# Fitting a minibinder to an actinomycete histidine kinase

The surface covered by this binder is formed by two helical stretches of a histidine kinase from Actinomycetes, together with the loops beside them. It combines small aliphatic side chains with charged aspartates and arginines. The sequence shown may be just one domain of the kinase.

Target sequence: MTQVREIMTSDPACVDSSDTVAHAARKMADADVGALPIRGEDNQLKGMLTDRDIVVRVLAEGKDPVALHASELARGDVVTVRPDDDVAEALDKMARHQVRRLPVVEGQRLVGIVAQADAARHLDERKVGGTVESISES

Starting binder, 75 residues: GEESEEERRFTKEVIEMFAEEYRAMAREDDSGEISEDEFARIMVRLFVRFGPENPELFQKVAQRMYDRFEEALSR

Structure prediction before any mutation:
Amino acid sequence: MTQVREIMTSDPACVDSSDTVAHAARKMADADVGALPIRGEDNQLKGMLTDRDIVVRVLAEGKDPVALHASELARGDVVTVRPDDDVAEALDKMARHQVRRLPVVEGQRLVGIVAQADAARHLDERKVGGTVESISES
Amino acid sequence: GEESEEERRFTKEVIEMFAEEYRAMAREDDSGEISEDEFARIMVRLFVRFGPENPELFQKVAQRMYDRFEEALSR
């Protein structure tokens, strides 16, 4: 089967430990995504930052996005996949955890990101089966 | 309280851009209601456009928009 490494983005846009929330917001807008991985010094995955995190935990609470570092919003419960994982399993994980992007890690190191659209497009391109299974709305 | 003309103009610009972003985003989502994900996506874009140049005023406008959004969800 197709492995995540075959469809992942190997050099993903990331939030670095030194980024302010304002800089992270700009990275999200520039990349047109709602979530970015937070990367530590040794390229270790520290978490994911979402546009919802910025709105709810920063803007709505009156915190200063220019003074606050994005790493302060990191959570320890980030769902991940490995490069050798089956793409179908990555899609299932996205559905179960209601996320559209998963960081790809080897051990604790961030090596890429896989997006639902890329994974679904790849399965659709496997026209050999002739059947595109209906993906439930989500 | 009283708003200065500058504050009123800034607020109008932010709200107008919100409406533009929403129309661009929701063209195929017919309902007229904005989801939490759509709201968050737009607010980050508004912050990037308006926040760095006038952070205190943007914070006021953003807070009001967030409060109204939350009120709409609870009705």

The binder lays its second helix across the target's Ala25, Asp51, Arg52 and Val55, while its third helix reaches the region around the target's Ala60. All structures and all shifts in binding described here are computed, and none has been checked by experiment. Each design is compared with the template, the best sequence up to that point.

## The middle of helix 2 and its flanks

The first design is V44I/Q63R. The binder's Val44 rests against the target's Ala25, Asp51 and Ile54, and its Gln63 against the target's Ala60. The modelled interface improves, and both changes enter the template. Ile44 keeps the same partners, while Arg63 only grazes Ala60. Isoleucine's extra carbon may fill the space more snugly, but the contributions of the two changes cannot be separated.

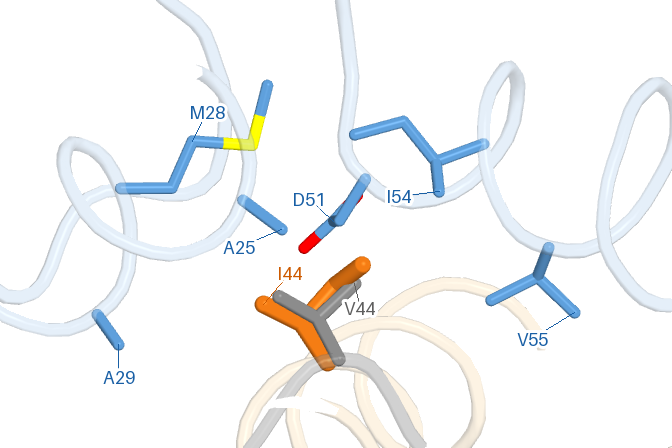
V44I among the target's Ala25, Asp51 and Ile54, with the old side chain in gray, the new one in orange and target residues in blue. These views use one predicted model apiece and draw its polar contacts as dashes; the text follows the consensus of the predictions, so the two can differ.

D37N/R45Y alters two charged binder residues: Asp37, which in this template forms a salt bridge with the target's Arg52, and Arg45, which forms one with the target's Asp32. Predicted affinity is much lower. The binder can no longer be placed reliably, so there are no new contacts to read. Neither replacement is charged, and losing both ion pairs is a plausible cause.

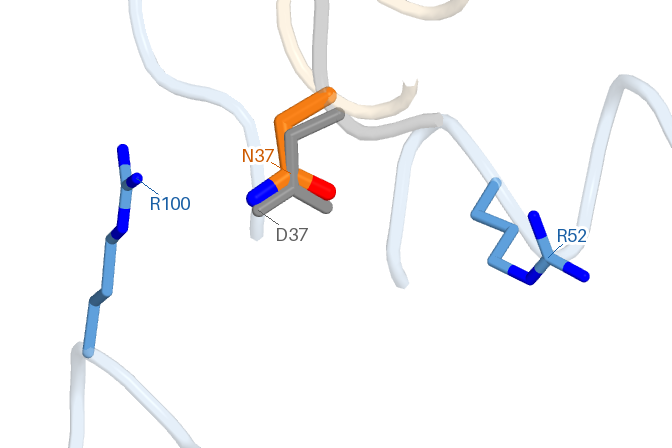
D37N beside the target's Arg52 and Arg100.

In A40D/M43Q, the binder gives up Ala40, which lies against the target's Asp51 and Arg52, and Met43, which covers the target's Val55. This design ranks worse. Asp40 gains a salt bridge to Arg52 but also sits close to the negative Asp51. Gln43 still meets Val55, though the binder's Phe39 loses it. Charge repulsion and a more polar cover for the valine may outweigh the gains, which include a bridge from the binder's Glu70 to Arg52.

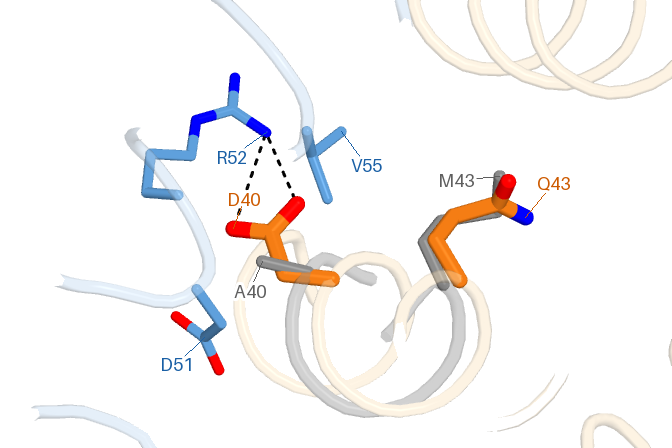
A40D/M43Q with the target's Asp51, Arg52 and Val55.

F47E/V48H concerns the binder's Phe47, in contact with the target's Ala22, Ala25 and Pro65, and its Val48, in contact with the target's Ala25 and Arg26. The modelled interface deteriorates sharply, and no dependable binding mode emerges. Alanine and proline side chains cannot repay the cost of stripping water from a glutamate, and histidine may be too large or too polar for the neighboring spot.

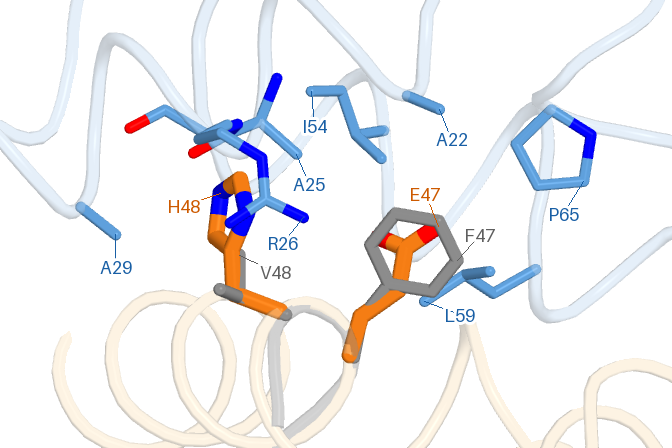
F47E/V48H laid onto the earlier design's pose, near the target's Ala22, Ala25, Arg26 and Pro65.

## Around the target's Arg52 and Val55

The binder's Glu36 and Asp37 both pair with the target's Arg52, and E36S/D37A replaces them together. The result is a poorer predicted binder. Ser36 makes a hydrogen bond to Arg52, Ala37 only brushes the target's Asp51, and the binder's Phe39 slips off the target's Val55. A neutral hydrogen bond seems an inadequate substitute for carboxylates beside this arginine.

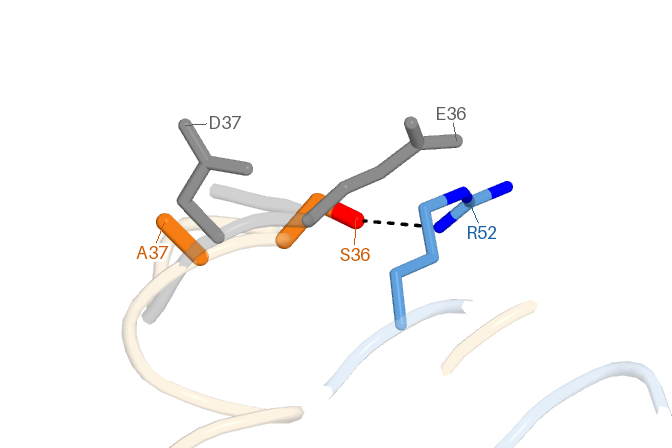
E36S/D37A next to the target's Arg52.

E36Y/F39L again changes the binder's Glu36, partner of the target's Arg52, this time along with Phe39, which leans on the target's Val55. The predicted effect is strongly negative, and the binder's position becomes uncertain. Tyrosine cannot supply the ion pair, and leucine may fall short of the valine. Either could be responsible.

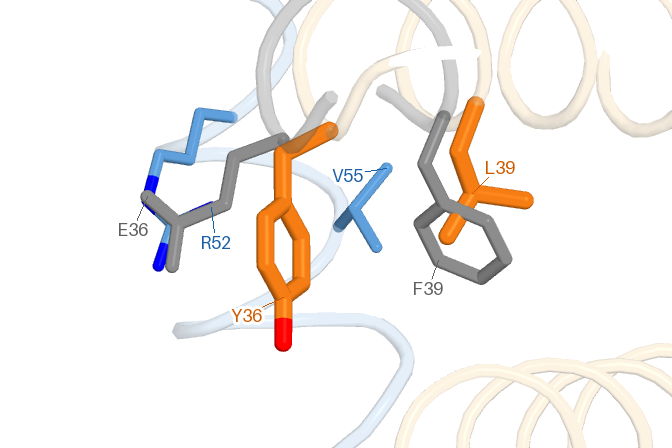
E36Y/F39L with the target's Arg52 and Val55.

Next comes V48Y/R63I. The binder's Val48 sits against the target's Ala25 and Arg26, whereas its Arg63 has only a glancing contact with the target's Ala60. The design ranks far worse and yields no trustworthy arrangement of the two chains. A tyrosine ring may not fit where valine lies against the target helix, although the isoleucine could also contribute.

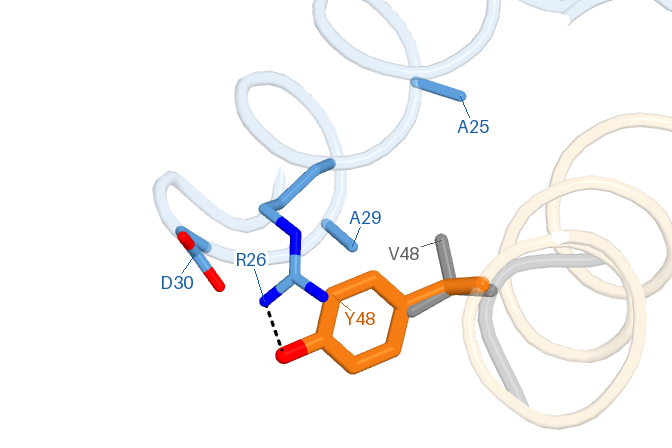
V48Y facing the target's Ala25, Arg26 and Ala29.

R41V/M43W replaces the binder's Arg41, which bridges to the target's Asp32 and Asp51 and touches Val33, and its Met43, which lies over the target's Val55. Predicted affinity falls steeply, with no settled docking position. Valine would leave both aspartates without this partner, and rigid tryptophan may crowd a space that flexible methionine fits.

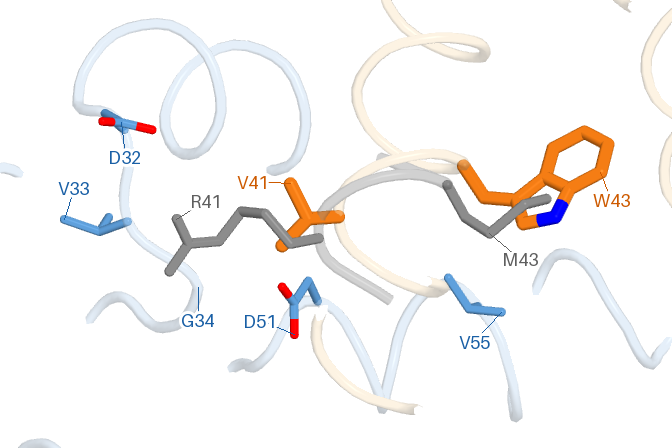
R41V/M43W with the target's Asp32, Val33, Asp51 and Val55.

## Helix 3 and the rim of the site

In V48F/Q59Y, aromatic rings replace the binder's Val48, next to the target's Ala25 and Arg26, and its Gln59, which hydrogen-bonds to the backbone of the target's Gly62 and Lys63. This is a much poorer predicted binder, whose placement is unresolved. Histidine, tyrosine and phenylalanine at position 48 have now all accompanied large losses. That suggests limited room, though each came with a second change.

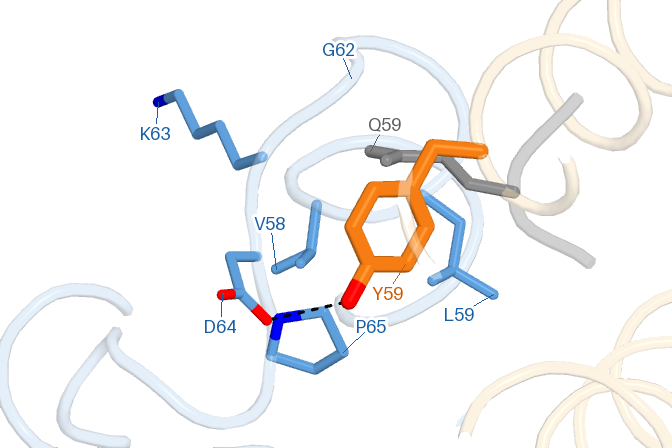
Q59Y beside the target's Gly62, Lys63 and Pro65.

E36D/Q59L shortens the binder's acid facing the target's Arg52 and replaces the glutamine that bonds to the backbone of the target's Gly62 and Lys63. The predicted effect is positive, and this design becomes the template. Asp36 retains the salt bridge, and the binder's new Leu59 settles against the target's own Leu59 and Pro65. Nonpolar contact may be worth more here than hydrogen bonds that compete with water, but the shorter acid may help too. In this model the binder's Asp37 pairs with the target's Arg100.

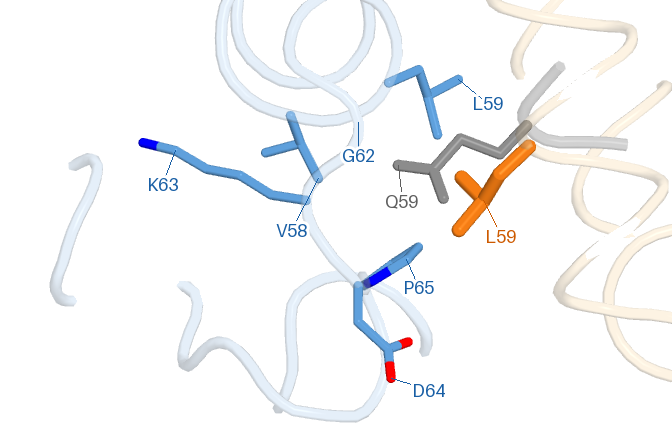
Q59L near the target's Leu59, Gly62 and Pro65.

D30G/P52G puts glycine in place of the binder's Asp30, a loop residue with no stable target contact, and its Pro52, which skims the target's Arg26. The ranking is essentially unchanged, so the template stays. Neither glycine makes a lasting contact, and the binder's Phe39 loses the target's Val55. The two replaced side chains appear to contribute little to the interface.

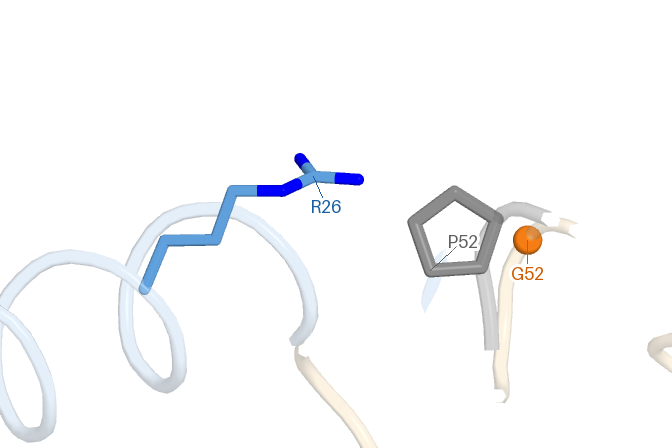
P52G near the target's Arg26.

## Beside the target's Arg100 and Arg52

D37K, a single change, reverses the charge of the binder residue that lies against the target's Arg100 and forms a salt bridge with it. Predicted affinity is lower. Lys37 places a positive charge near the arginine, so attraction presumably gives way to repulsion. With nothing else changed, the loss can be assigned to this position.

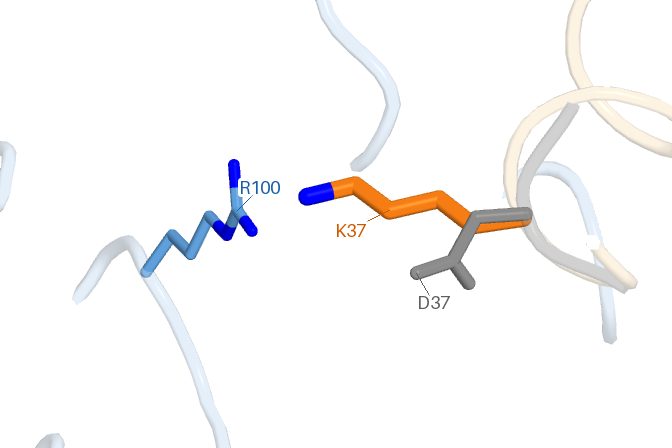
D37K opposite the target's Arg100.

A40H/R63W enlarges the binder's Ala40, beside the target's Asp51 and Arg52, and replaces its Arg63, which in this template touches the target's Ala60 and hydrogen-bonds to its backbone. The design ranks far worse, and the complex has no well-defined geometry. Either ring might be hard to accommodate, and tryptophan may not reproduce the arginine's backbone bond. This design alone cannot tell the possibilities apart.

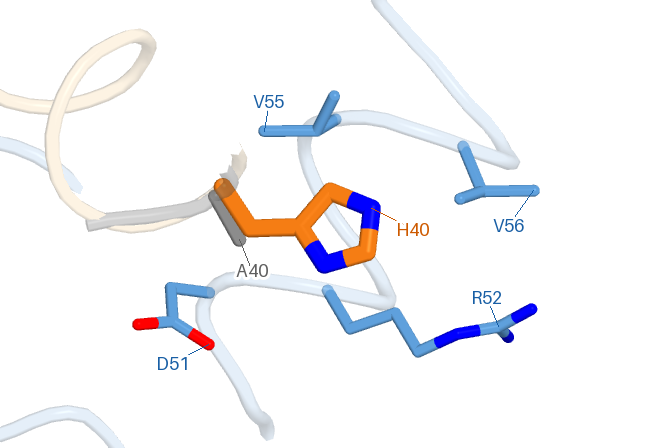
A40H with the target's Asp51, Arg52, Val55 and Val56.

With D36L/D37L, leucines replace the binder aspartates that pair with the target's Arg52 and Arg100, respectively. The modelled interface deteriorates badly, leaving the binder without a credible position. Leucine is close to aspartate in shape but offers nothing to an arginine's charge, which suggests that this edge depends on electrostatics.

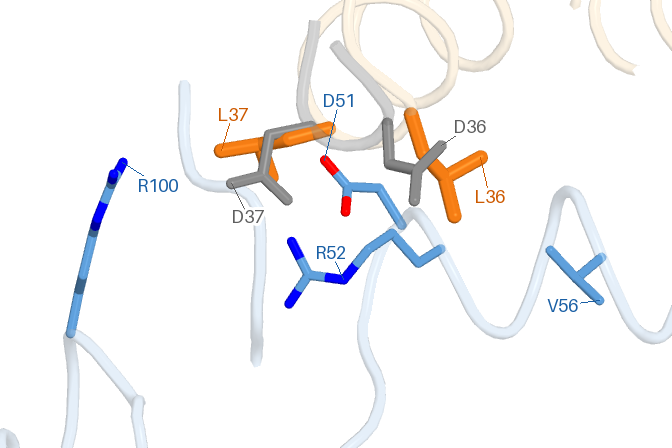
D36L/D37L near the target's Arg52 and Arg100.

D37E/F47K lengthens the binder's acid at the target's Arg100 and exchanges its Phe47, which contacts the target's Ala22, Ala25 and Pro65, for lysine. The predicted effect is again strongly negative, and no reliable complex forms in the model. Since glutamate preserves the charge at 37, lysine is the likelier cause. Charges of both signs at position 47 have now appeared in designs with large losses, as might be expected of a nonpolar patch.

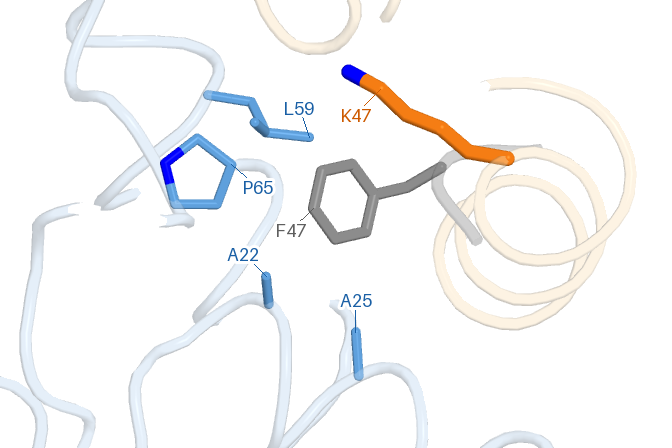
F47K with the target's Ala22, Ala25, Leu59 and Pro65.

## The Pro65 patch and the Asp51 contact

F47L changes only the binder's phenylalanine against the target's Ala22, Ala25 and Pro65. It gives a better predicted binder and is carried into the template. Leu47 keeps Ala25 and Pro65 but no longer reaches Ala22, so the gain is not explained by added contacts. A smaller, still hydrophobic side chain may simply let the helix seat more comfortably.

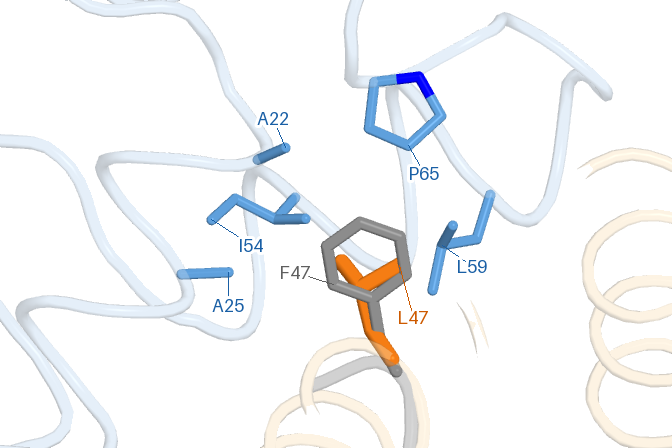
F47L among the target's Ala22, Ala25 and Pro65.

D36E/A40N restores glutamate where the binder's Asp36 pairs with the target's Arg52, and puts an amide where its Ala40 meets the target's Asp51 and Arg52. Predicted affinity is about level, and the template is retained. Glu36 holds the salt bridge, and Asn40 extends to the target's Val55, which the binder's Phe39 releases. The binder's Pro55 also picks up the target's Val66, and its Phe58 and Leu59 meet the target's Leu59, without net benefit. Either acid appears workable at 36, and asparagine at 40 avoids the like charge that aspartate brought near Asp51.

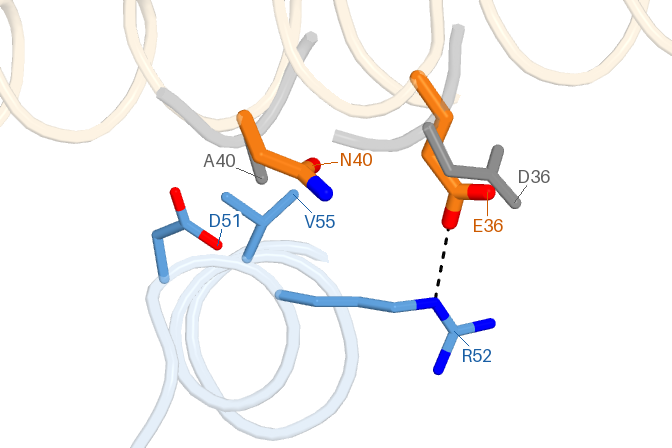
D36E/A40N with the target's Asp51, Arg52 and Val55.

A40H/R75Q revisits the binder's Ala40, next to the target's Asp51 and Arg52, and changes its terminal Arg75, which has no persistent target contact. The design ranks about the same and is not adopted. His40 keeps both partners and adds the target's Val55, while the binder's Phe39 and Asp36 lose some packing. Gln75 stays clear of the target. Histidine evidently can fit at 40, which points to tryptophan as the likelier problem in A40H/R63W, although the template has since changed at 47.

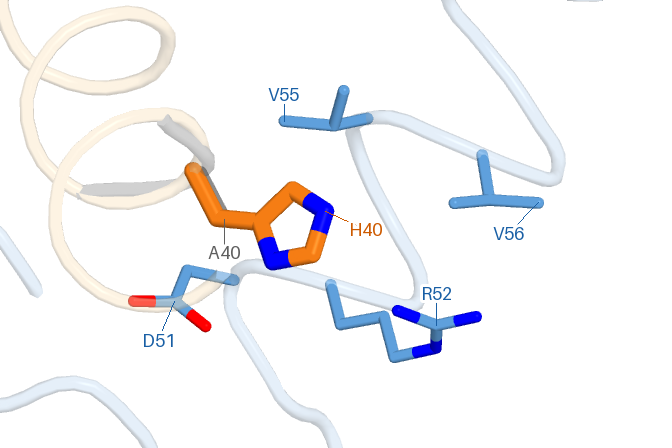
A40H beside the target's Asp51, Arg52 and Val55.

L47F/L73E returns phenylalanine to the binder position that meets the target's Ala25 and Pro65, and changes the binder's Leu73, which makes no stable contact with the target. The modelled interface deteriorates. Phe47 regains the target's Ala22, the Leu59 residues of the two chains touch, and Glu73 remains outside the interface. The result agrees with the earlier preference for leucine at 47, though glutamate could also be unsettling the binder's third helix.

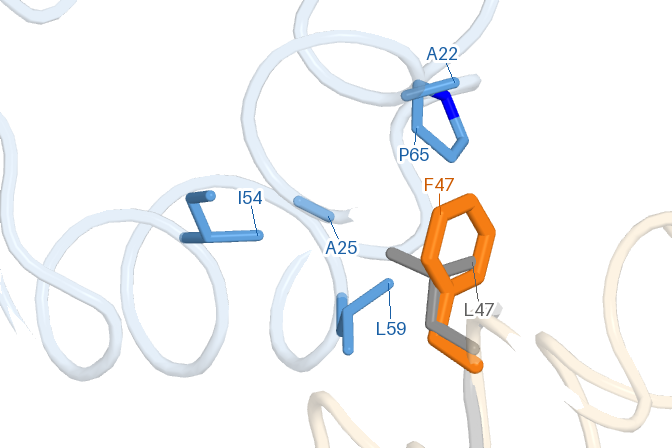
L47F with the target's Ala22, Ala25 and Pro65.

## The complex as a whole

The best design overall is the template produced by F47L, which carries E36D/V44I/F47L/Q59L/Q63R relative to the start. It ranks far better than the starting binder, and its interface is predicted with confidence.

Final sequence: GEESEEERRFTKEVIEMFAEEYRAMAREDDSGEISDDEFARIMIRLLVRFGPENPELFLKVARRMYDRFEEALSR

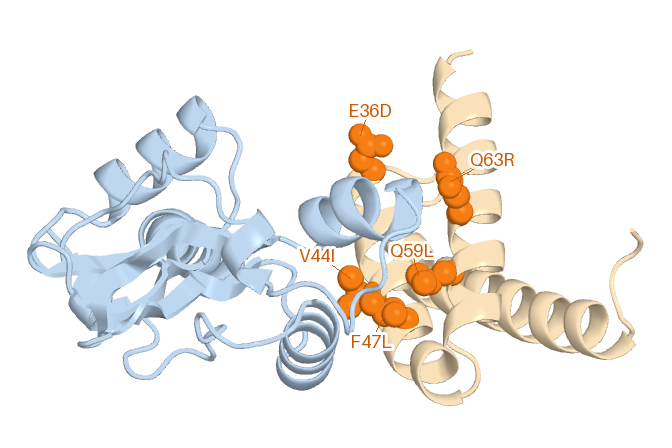
The whole final complex, with the target in pale blue, the binder in pale orange and the side chains that differ from the start as orange spheres.

The predictions favor a nonpolar strip of moderately sized side chains along the binder's second helix. Ile44 fits against the target's Ala25 and Ile54, Leu47 against Ala25 and Pro65, and Val48 against Ala25 and Arg26, while the binder's Phe39 and Met43 cover the target's Val55. The preference for leucine over phenylalanine at 47 is the best supported, because that change was tested alone. On the third helix, the binder's Leu59 meets the target's Pro65, its Arg63 bonds to the backbone of the target's Ala60, and its Tyr66 lies over the target's Val55, Val56 and Ala60.

Beside that strip, the models favor complementary charges: acids at binder positions 36 and 37 for the target's Arg52 and Arg100, and arginines at 41 and 45 for the target's Asp32, with Arg41 also reaching the target's Asp51. Binder position 40 accepts alanine, asparagine or histidine with little predicted difference.

The predictions argue against a positive charge at binder position 37 and against removing the acids or the arginines. They also disfavor an acid at 40, any charge at 47, and bulky rings at 43, 48 or 63, although these warnings come from paired changes and are less certain. Overall, the modelled target rewards matched charges and a close nonpolar fit more than larger side chains or added contacts.